Researcher: The target is an AbfB domain-containing protein from Actinoplanes, possibly just one domain of it, and the binder is a nanobody, numbered sequentially along its chain.

Target sequence: MSLSSANAAGRYVTAPGGYVLLTAVGPDDPVAARRQATFQVVAGLNDRTCFSFRSADGRYLRHASWRLRLNPSDGSALFRGDATFCPQAGQPAGSVLLESSNYPGWFLRHRGDELWVDQFDGSPGFRADGSFLVRPALAD

Starting design: EVKLVESGGGLVQPGGSLRLSCAASGSISSFLSMGWYRQTPGKQRDLVADIFSNGGTYYGDSVKGRFTISRDNTKNTVYLQMNSLKPEDTAVYYCYGLSLSGDEYWGQGTQVTVSS

Here is the predicted structure of the unmutated complex.
């Protein structure tokens, strides 16, 4: 599966390195670029009613110092909490907000091209930046 | 392969109630969300209600307070309780599922008609 921004059409959550970015990716891009936007959703490492996002090489999306990263699990409770996100209804309808499991009230959102976990401020702008669409994988 | 089958549609007078059911042929634990869309002729399908894997719910503004979505994981079934029905609720109601892999599943649709 892939995650696209609900307010920035054609831009996807990608992990070209250790940091996660919101980048333009399409079906005609190189396989390597499409794979950087492709994740497997698994039961949340900290809460099985929530989710964790695993890359093909076994690393996980997780926040650290509030920035979203792609890191291997160290097996710790901290990592499990950092890597677990709980869904809520986003804006528009059909999109999702992703709340941090270990920091309730803090949500994944983009700041331009960067992905951060920030405290929800109630604004429509925050909700728009934090809303993602679950899409089919862009690569095998 | 999961199939979604709706039931419970029909003709009802304004102010009446209906309960829709959506039975899945497999485990619904593999879905991020399940829900209901509705469509009138010539229009796009509108989201009516969603229920997420963690039990969180969402309702469209026009149905909030009148409709209730619920699920029974042991029966792999999602329900939509529709109360205080209005003529504007007349539509084909589709069960919808979004898998954790990003795949979309649609039922065949069930007609709901609210008319005196």
């Amino acid at each position: 599966m892939s995650l696209s921004s609900a307010n920035a059409a054609g831009r996807y959550v990608t992990a070209p390195g250790g940091y996660v970015l919101l980048t333009a990716v399409g079906p005609d891009d190189p396989v390597a670029a499409r794979r950087q936007a492709t994740f497997q959703v698994v039961a949340g490492l900290n809460d099985r009613t929530c989710f964790s996002f695993r890359s093909a090489d076994g690393r996980y999306l997780r926040h650290a110092s509030w920035r979203l990263r792609l890191n291997p699990s160290d097996g710790s409770a901290l990592f499990r909490g950092d890597a677990t996100f709980c869904p809520q209804a986003g804006q528009p309808a059909g999109s999702v907000l992703l709340e941090s499991s270990n920091y309730p009230g803090w949500f994944l959102r983009h700041r331009g091209d960067e992905l951060w976990v920030d405290q929800f401020d109630g604004s429509p702008g925050f909700r728009a930046d934090g809303s993602f669409l679950v899409r089919p994988a862009l690569a095998d | 392969e999961v199939k979604l089958v709706e039931s419970g549609g029909g003709l009802v007078q304004p102010g009446g109630s209906l309960r829709l059911s959506c039975a899945a042929s497999g485990s619904i634990s593999s879905f991020l969300s399940m829900g209901w869309y509705r469509q009138t002729p010539g229009k796009q399908r509108d989201l009516v209600a969603d229920i997420f894997s963690n039990g969180g719910t969402y309702y469209g503004d026009s149905v909030k307070g009148r409709f209730t979505i619920s699920r029974d994981n042991t029966k792999n079934t999602v329900y939509l309780q529709m109360n205080s029905l209005k003529p504007e609720d007349t539509a084909v109601y589709y069960c919808y599922g979004l898998s954790l892999s990003g795949d979309e599943y649609w039922g065949q649709g069930t007609q709901v008609t609210v008319s005196s």

How does the nanobody sit?

Modeller: It covers a largely nonpolar patch of strands and neighbouring loops. In CDR1, Leu32 rests on the target's Phe51, Pro87 and Val134. In CDR2, Phe52 lies across target Pro87, Gln88, Ala89 and Val96, Asn54 meets target Thr49 and Pro87 and hydrogen-bonds to the proline's backbone, and Tyr58 covers target Ala89 and Ala93. Framework Leu47 also reaches that Ala93. In CDR3, Leu98 contacts target Val134, and Leu100 contacts target Val41 and Phe51. Every structure and binding effect here, however believable, is computed rather than measured.

Researcher: Taking that as the baseline, what do Asn54Asp and Tyr58Arg do?

Modeller: Predicted binding is far weaker, and the binder has no reliable placement. Aspartate cannot donate a hydrogen bond to target Pro87's backbone carbonyl as asparagine can, and arginine puts a charge where a ring covered two target alanines. Either could be responsible.

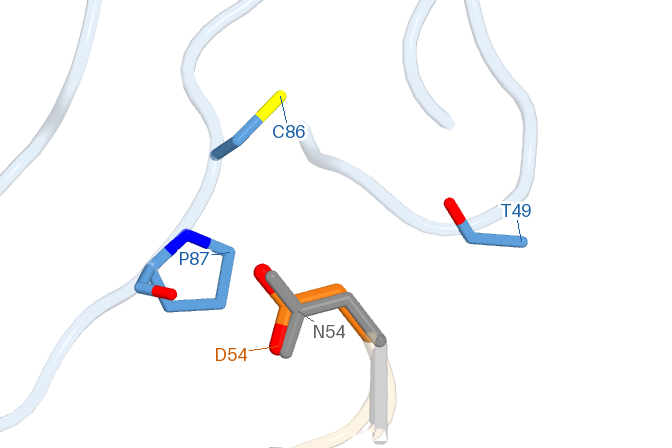
Asn54Asp overlaid on the earlier pose near target Thr49, Cys86 and Pro87, with the old side chain gray, the new one orange and target residues blue. Each close-up shows one of several predicted models, with close polar atoms joined by dashes; the text follows the consensus of the predictions, so the two can differ.

Researcher: What about Ser53Pro in CDR2 with Asp103Asn in CDR3?

Modeller: Computed binding goes up, and the pair enters the baseline. Ser53 only grazed target Thr49 and Phe51, whereas proline sets its nonpolar ring against Phe51 and may stiffen the loop. Position 103, previously without a steady contact, loses its charge and brushes target Pro136. The two contributions cannot be separated.

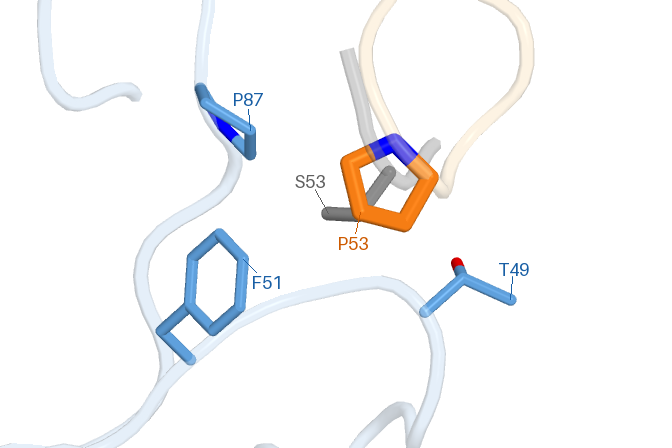
Ser53Pro beside target Thr49, Phe51 and Pro87.

Researcher: And Tyr58Thr with Leu98Asn?

Modeller: That variant is inferior by the score. Threonine keeps the contact with target Ala89, but Asn98 only skims target Gly94 and Val134, losing leucine's snug fit against the valine. Reduced nonpolar coverage may explain the decline, although the binder's Leu32 picks up target Val96.

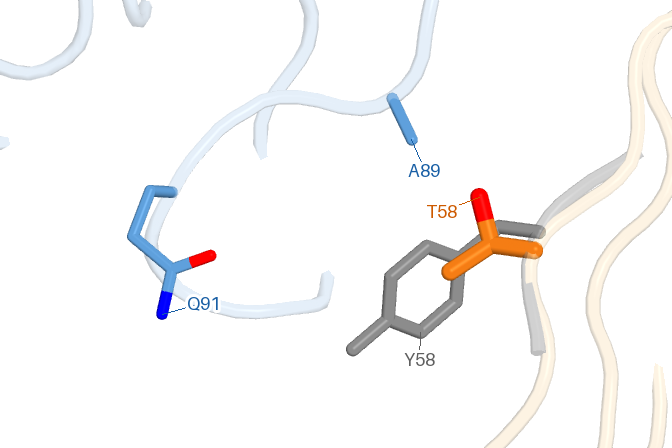
Tyr58Thr beside target Ala89 and Gln91.

Researcher: How does a round with Ser101Ala and Gly102Met in CDR3 go?

Modeller: Computed binding drops sharply, with no dependable pose. Both original residues lightly touched target Met1, Arg135 and Pro136. Methionine may be too bulky for glycine's place, but the lost serine hydroxyl could matter too.

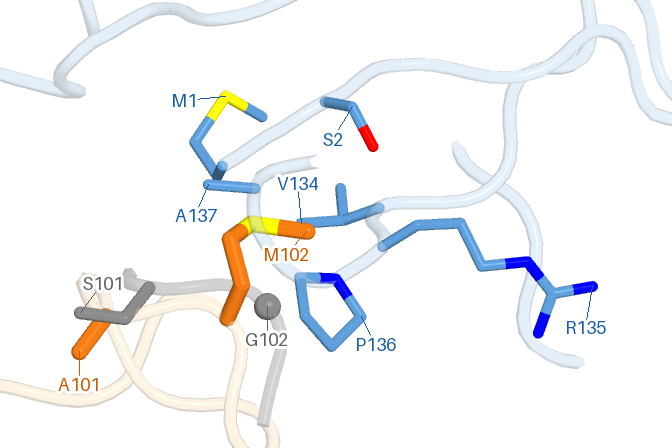
Gly102Met and Ser101Ala overlaid on the earlier pose near target Met1, Ser2 and Val134 through Ala137.

Researcher: What comes of Gly56Asn with Ser101Thr?

Modeller: Predicted binding is much stronger, and both substitutions are carried forward. Gly56 in CDR2 had no steady contact, while asparagine adds a hydrogen bond to the backbone of target Pro87. Thr101 keeps serine's glancing contacts with target Met1 and Arg135 through Ala137. The new bond is the visible explanation, though this round does not isolate it.

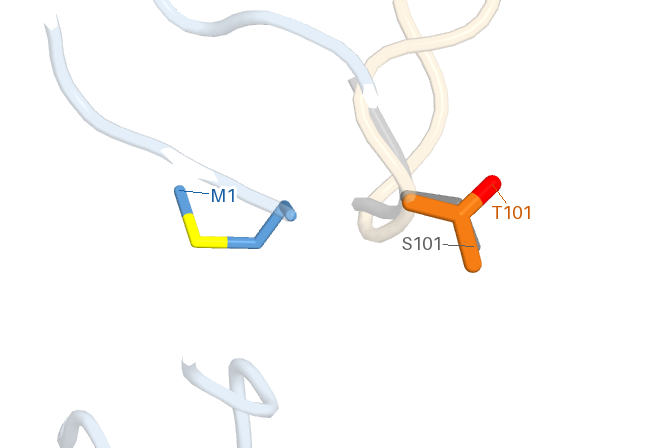
Ser101Thr beside target Met1.

Researcher: And Leu32Phe alone?

Modeller: It is superior by the score and joins the baseline. Phenylalanine retains leucine's contacts with target Phe51 and Val134 and extends to Val96. The larger ring probably fills this hydrophobic patch more completely.

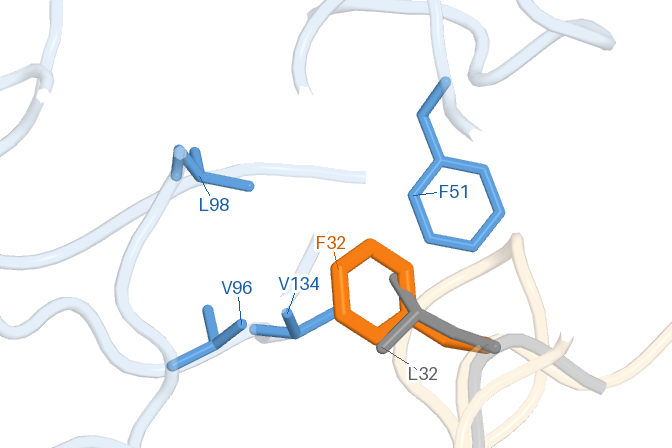
Leu32Phe among target Phe51, Val96, Leu98 and Val134.

Researcher: What happens with Phe32Tyr and Pro53Glu?

Modeller: Computed binding falls a long way, and the pose becomes uncertain. Both positions lay against target Phe51. A hydroxyl on one and a carboxylate on the other may be costly to bury in such nonpolar surroundings.

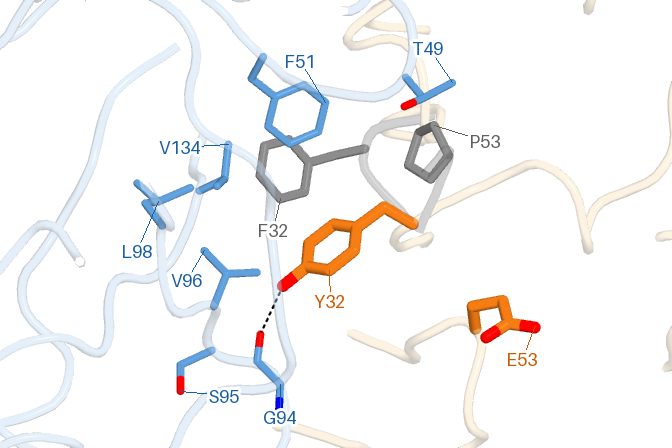
Phe32Tyr and Pro53Glu near target Thr49, Phe51, Gly94, Ser95, Val96, Leu98 and Val134.

Researcher: How about Phe52Met with Leu98Phe?

Modeller: The pair is far inferior by the score and yields no trustworthy pose. Flexible methionine replaces the flat ring spanning target Pro87 to Ala89 and Val96, while phenylalanine adds bulk against target Val134. Both remain hydrophobic, which suggests that shape matters at one or both sites.

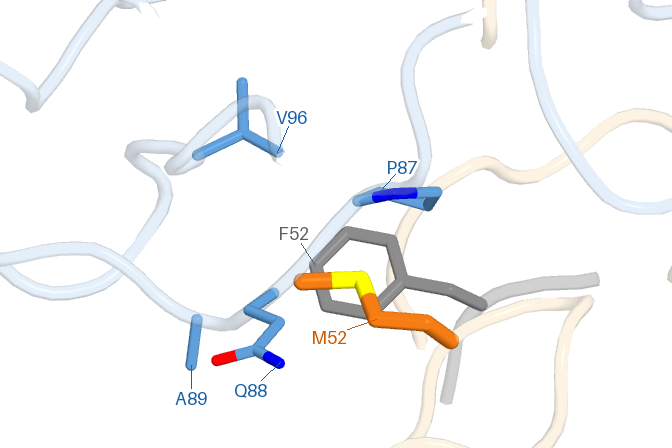
Phe52Met beside target Pro87, Gln88, Ala89 and Val96.

Researcher: And Phe32Thr with Pro53Gly?

Modeller: Predicted binding is much weaker, without a settled placement. Both side chains that covered target Phe51 from these positions shrink or vanish, and glycine frees a backbone that proline restrained. Lost packing and a looser loop are both plausible causes.

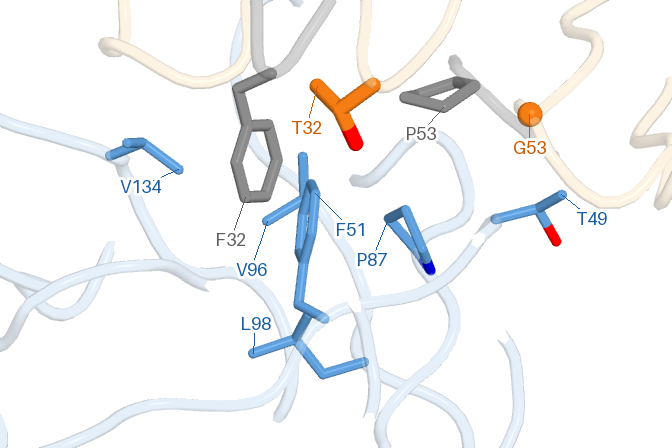
Phe32Thr and Pro53Gly near target Thr49, Phe51, Pro87, Val96, Leu98 and Val134.

Researcher: What do Pro53Asn and Asn54Asp do together?

Modeller: Computed binding goes down steeply, and no convincing pose emerges. In the baseline, Pro53 rests on target Phe51, and Asn54 hydrogen-bonds to the backbones of both target Thr49 and Pro87. The pair makes a nonpolar contact polar and removes a side-chain donor, which may unseat CDR2.

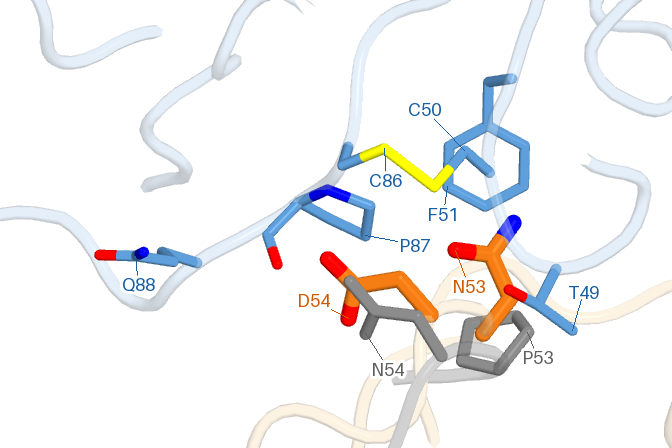
Asn54Asp and Pro53Asn overlaid on the earlier pose near target Thr49 to Phe51 and Cys86 to Gln88.

Researcher: What of Leu98Thr with Leu100Asp?

Modeller: By the score, this is greatly inferior, and its placement is unreliable. The two leucines gave CDR3 its hold on target Val134, Val41 and Phe51. Threonine offers less nonpolar surface, and aspartate brings a charge those residues cannot complement, so that hold is probably lost.

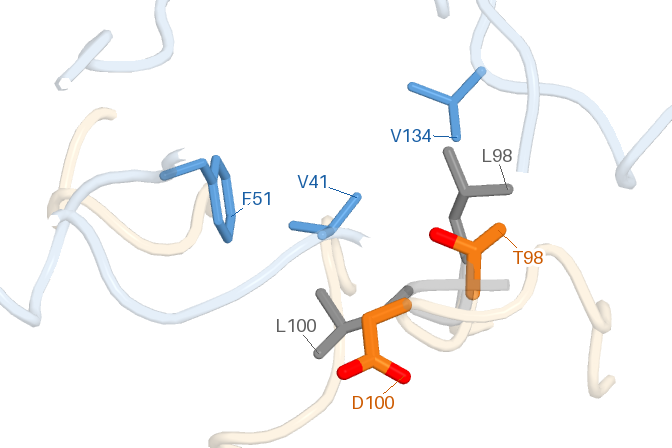
Leu100Asp and Leu98Thr overlaid on the earlier pose near target Val41, Phe51 and Val134.

Researcher: And Phe32Leu with Asn54Asp?

Modeller: Predicted binding is far weaker, again with no secure pose. Restoring leucine gives up the ring that reached target Val96, but it also recreates an earlier baseline that docked well. Aspartate is the only difference from that design, which points to position 54, probably through a lost donor and a charge beside target Pro87's carbonyl.

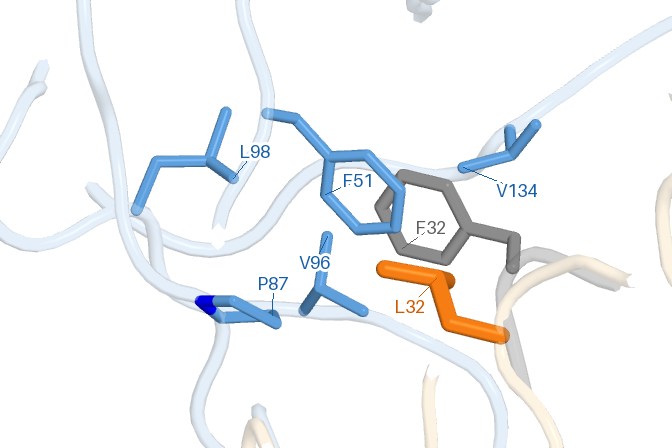
Phe32Leu among target Phe51, Pro87, Val96, Leu98 and Val134.

Researcher: How does Pro53Ile fare by itself?

Modeller: Computed binding goes down substantially. Isoleucine still touches target Phe51, and the binder's Phe32 gains target Pro87. However, Asn54 loses its backbone bond to target Thr49, Tyr58 leaves target Ala93, and Leu100 leaves target Val41. Proline's compact ring seems to position the loop in a way that hydrophobicity alone cannot.

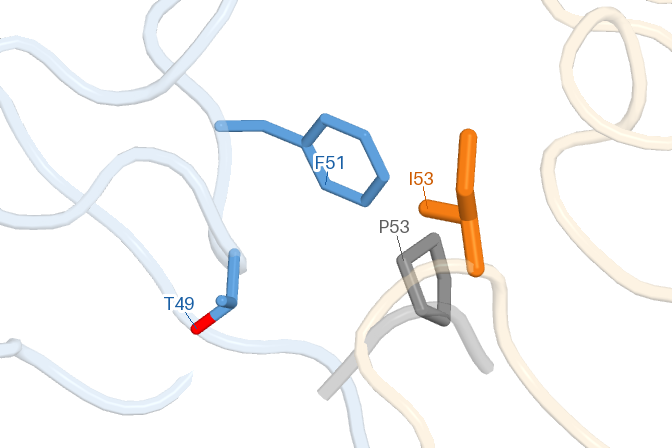
Pro53Ile beside target Thr49 and Phe51.

Researcher: And Leu98Ile?

Modeller: Predicted binding is essentially unchanged, so the baseline keeps leucine. Both isomers sit against target Val134, apparently supplying similar nonpolar surface despite their different branching.

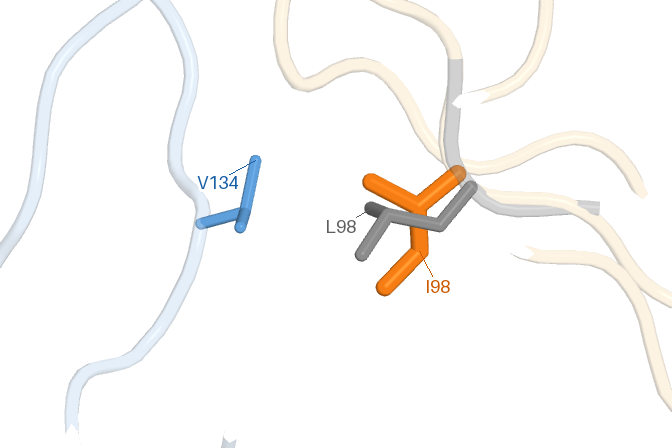
Leu98Ile beside target Val134.

Researcher: What does Gly102Glu do?

Modeller: It is markedly inferior by the score. Where glycine only brushed the target, glutamate lies against Met1, Pro136 and Ala137 and hydrogen-bonds to the backbones of Met1 and Ala137. The binder's Pro53 also gains target Thr49. These added contacts do not explain the result. Burying a charge, or losing glycine's backbone freedom, may cost more than they return.

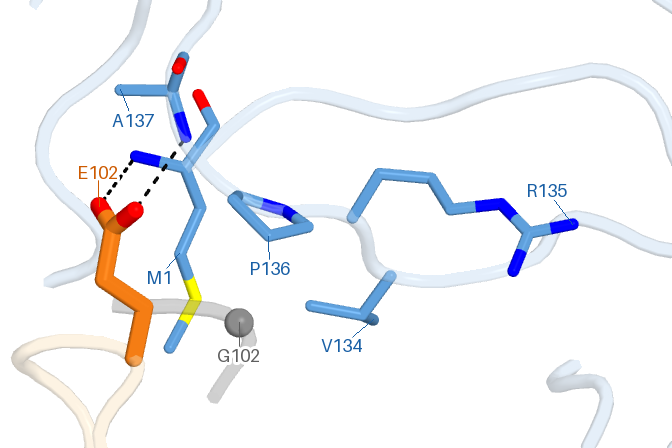
Gly102Glu beside target Met1 and Val134 through Ala137.

Researcher: What about Asn54Phe with Ser99Glu in CDR3?

Modeller: Predicted binding weakens greatly, and the binder shifts. Phe54 lies on target Val42, Ala43, Thr49 and Phe51, but both of Asn54's hydrogen bonds are gone. Phe52 trades target Ala89 and Val96 for Phe51, and Leu47 moves from target Ala93 to Ala89. Glu99, like serine, merely grazes target Val134. The lost bonds are the likelier cause, though the added charge may contribute.

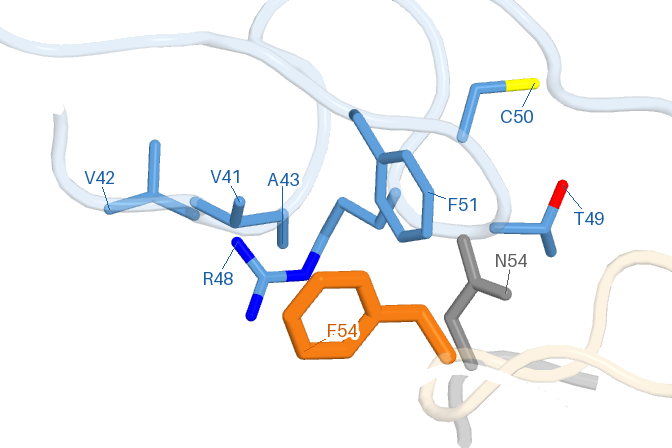
Asn54Phe, with the old binder overlaid on the new pose, near target Val41 to Ala43 and Arg48 to Phe51.

Researcher: And Phe52Gln with Gly102Val?

Modeller: Computed binding falls heavily, leaving no credible pose. Glutamine replaces the ring over target Pro87 to Ala89 and Val96 with a flexible polar chain, and valine puts a branched side chain near target Met1 and Pro136. Either could disturb the fit.

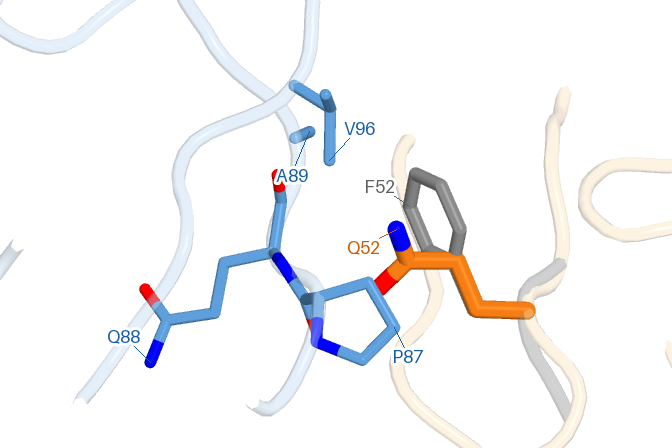
Phe52Gln overlaid on the earlier pose near target Pro87, Gln88, Ala89 and Val96.

Researcher: Which design comes out best overall?

Modeller: The baseline carrying Leu32Phe, Ser53Pro, Gly56Asn, Ser101Thr and Asp103Asn. Its predicted binding is much stronger than the starting design's, and its interface is modelled with confidence.

Final design: EVKLVESGGGLVQPGGSLRLSCAASGSISSFFSMGWYRQTPGKQRDLVADIFPNGNTYYGDSVKGRFTISRDNTKNTVYLQMNSLKPEDTAVYYCYGLSLTGNEYWGQGTQVTVSS

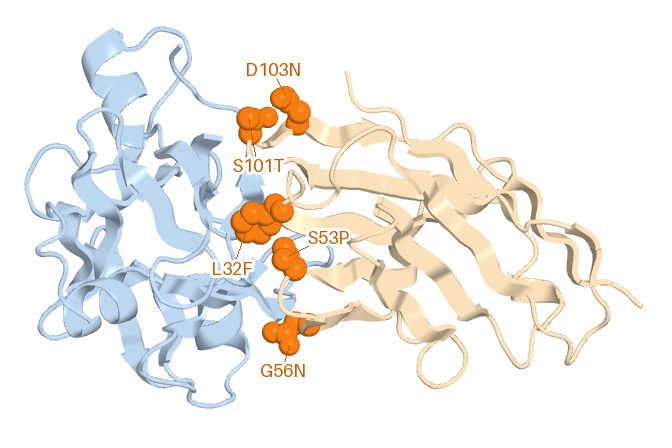
The whole final complex, with the target pale blue, the binder pale orange and side chains that differ from the start as orange spheres.

Researcher: So what does this target want from a binder?

Modeller: The predictions favor well-fitted nonpolar side chains over its Val41, Phe51, Val96 and Val134. On the binder, that means phenylalanine at 32, proline at 53, leucine or isoleucine at 98, and leucine at 100. They also favor asparagines at 54 and 56, both bonding to the backbone of target Pro87. Phe52 and Tyr58 cover the stretch from that proline to target Ala93, helped by Leu47. The evidence for 52, 56, 58 and 100 comes only from paired substitutions, and Leu47 is untested.

The predictions disfavor aspartate at 54, polar or charged groups on the hydrophobic patch, and replacing Pro53 or Gly102. Extra contacts alone are a poor guide, since a side chain can touch more of this target and still lower computed binding.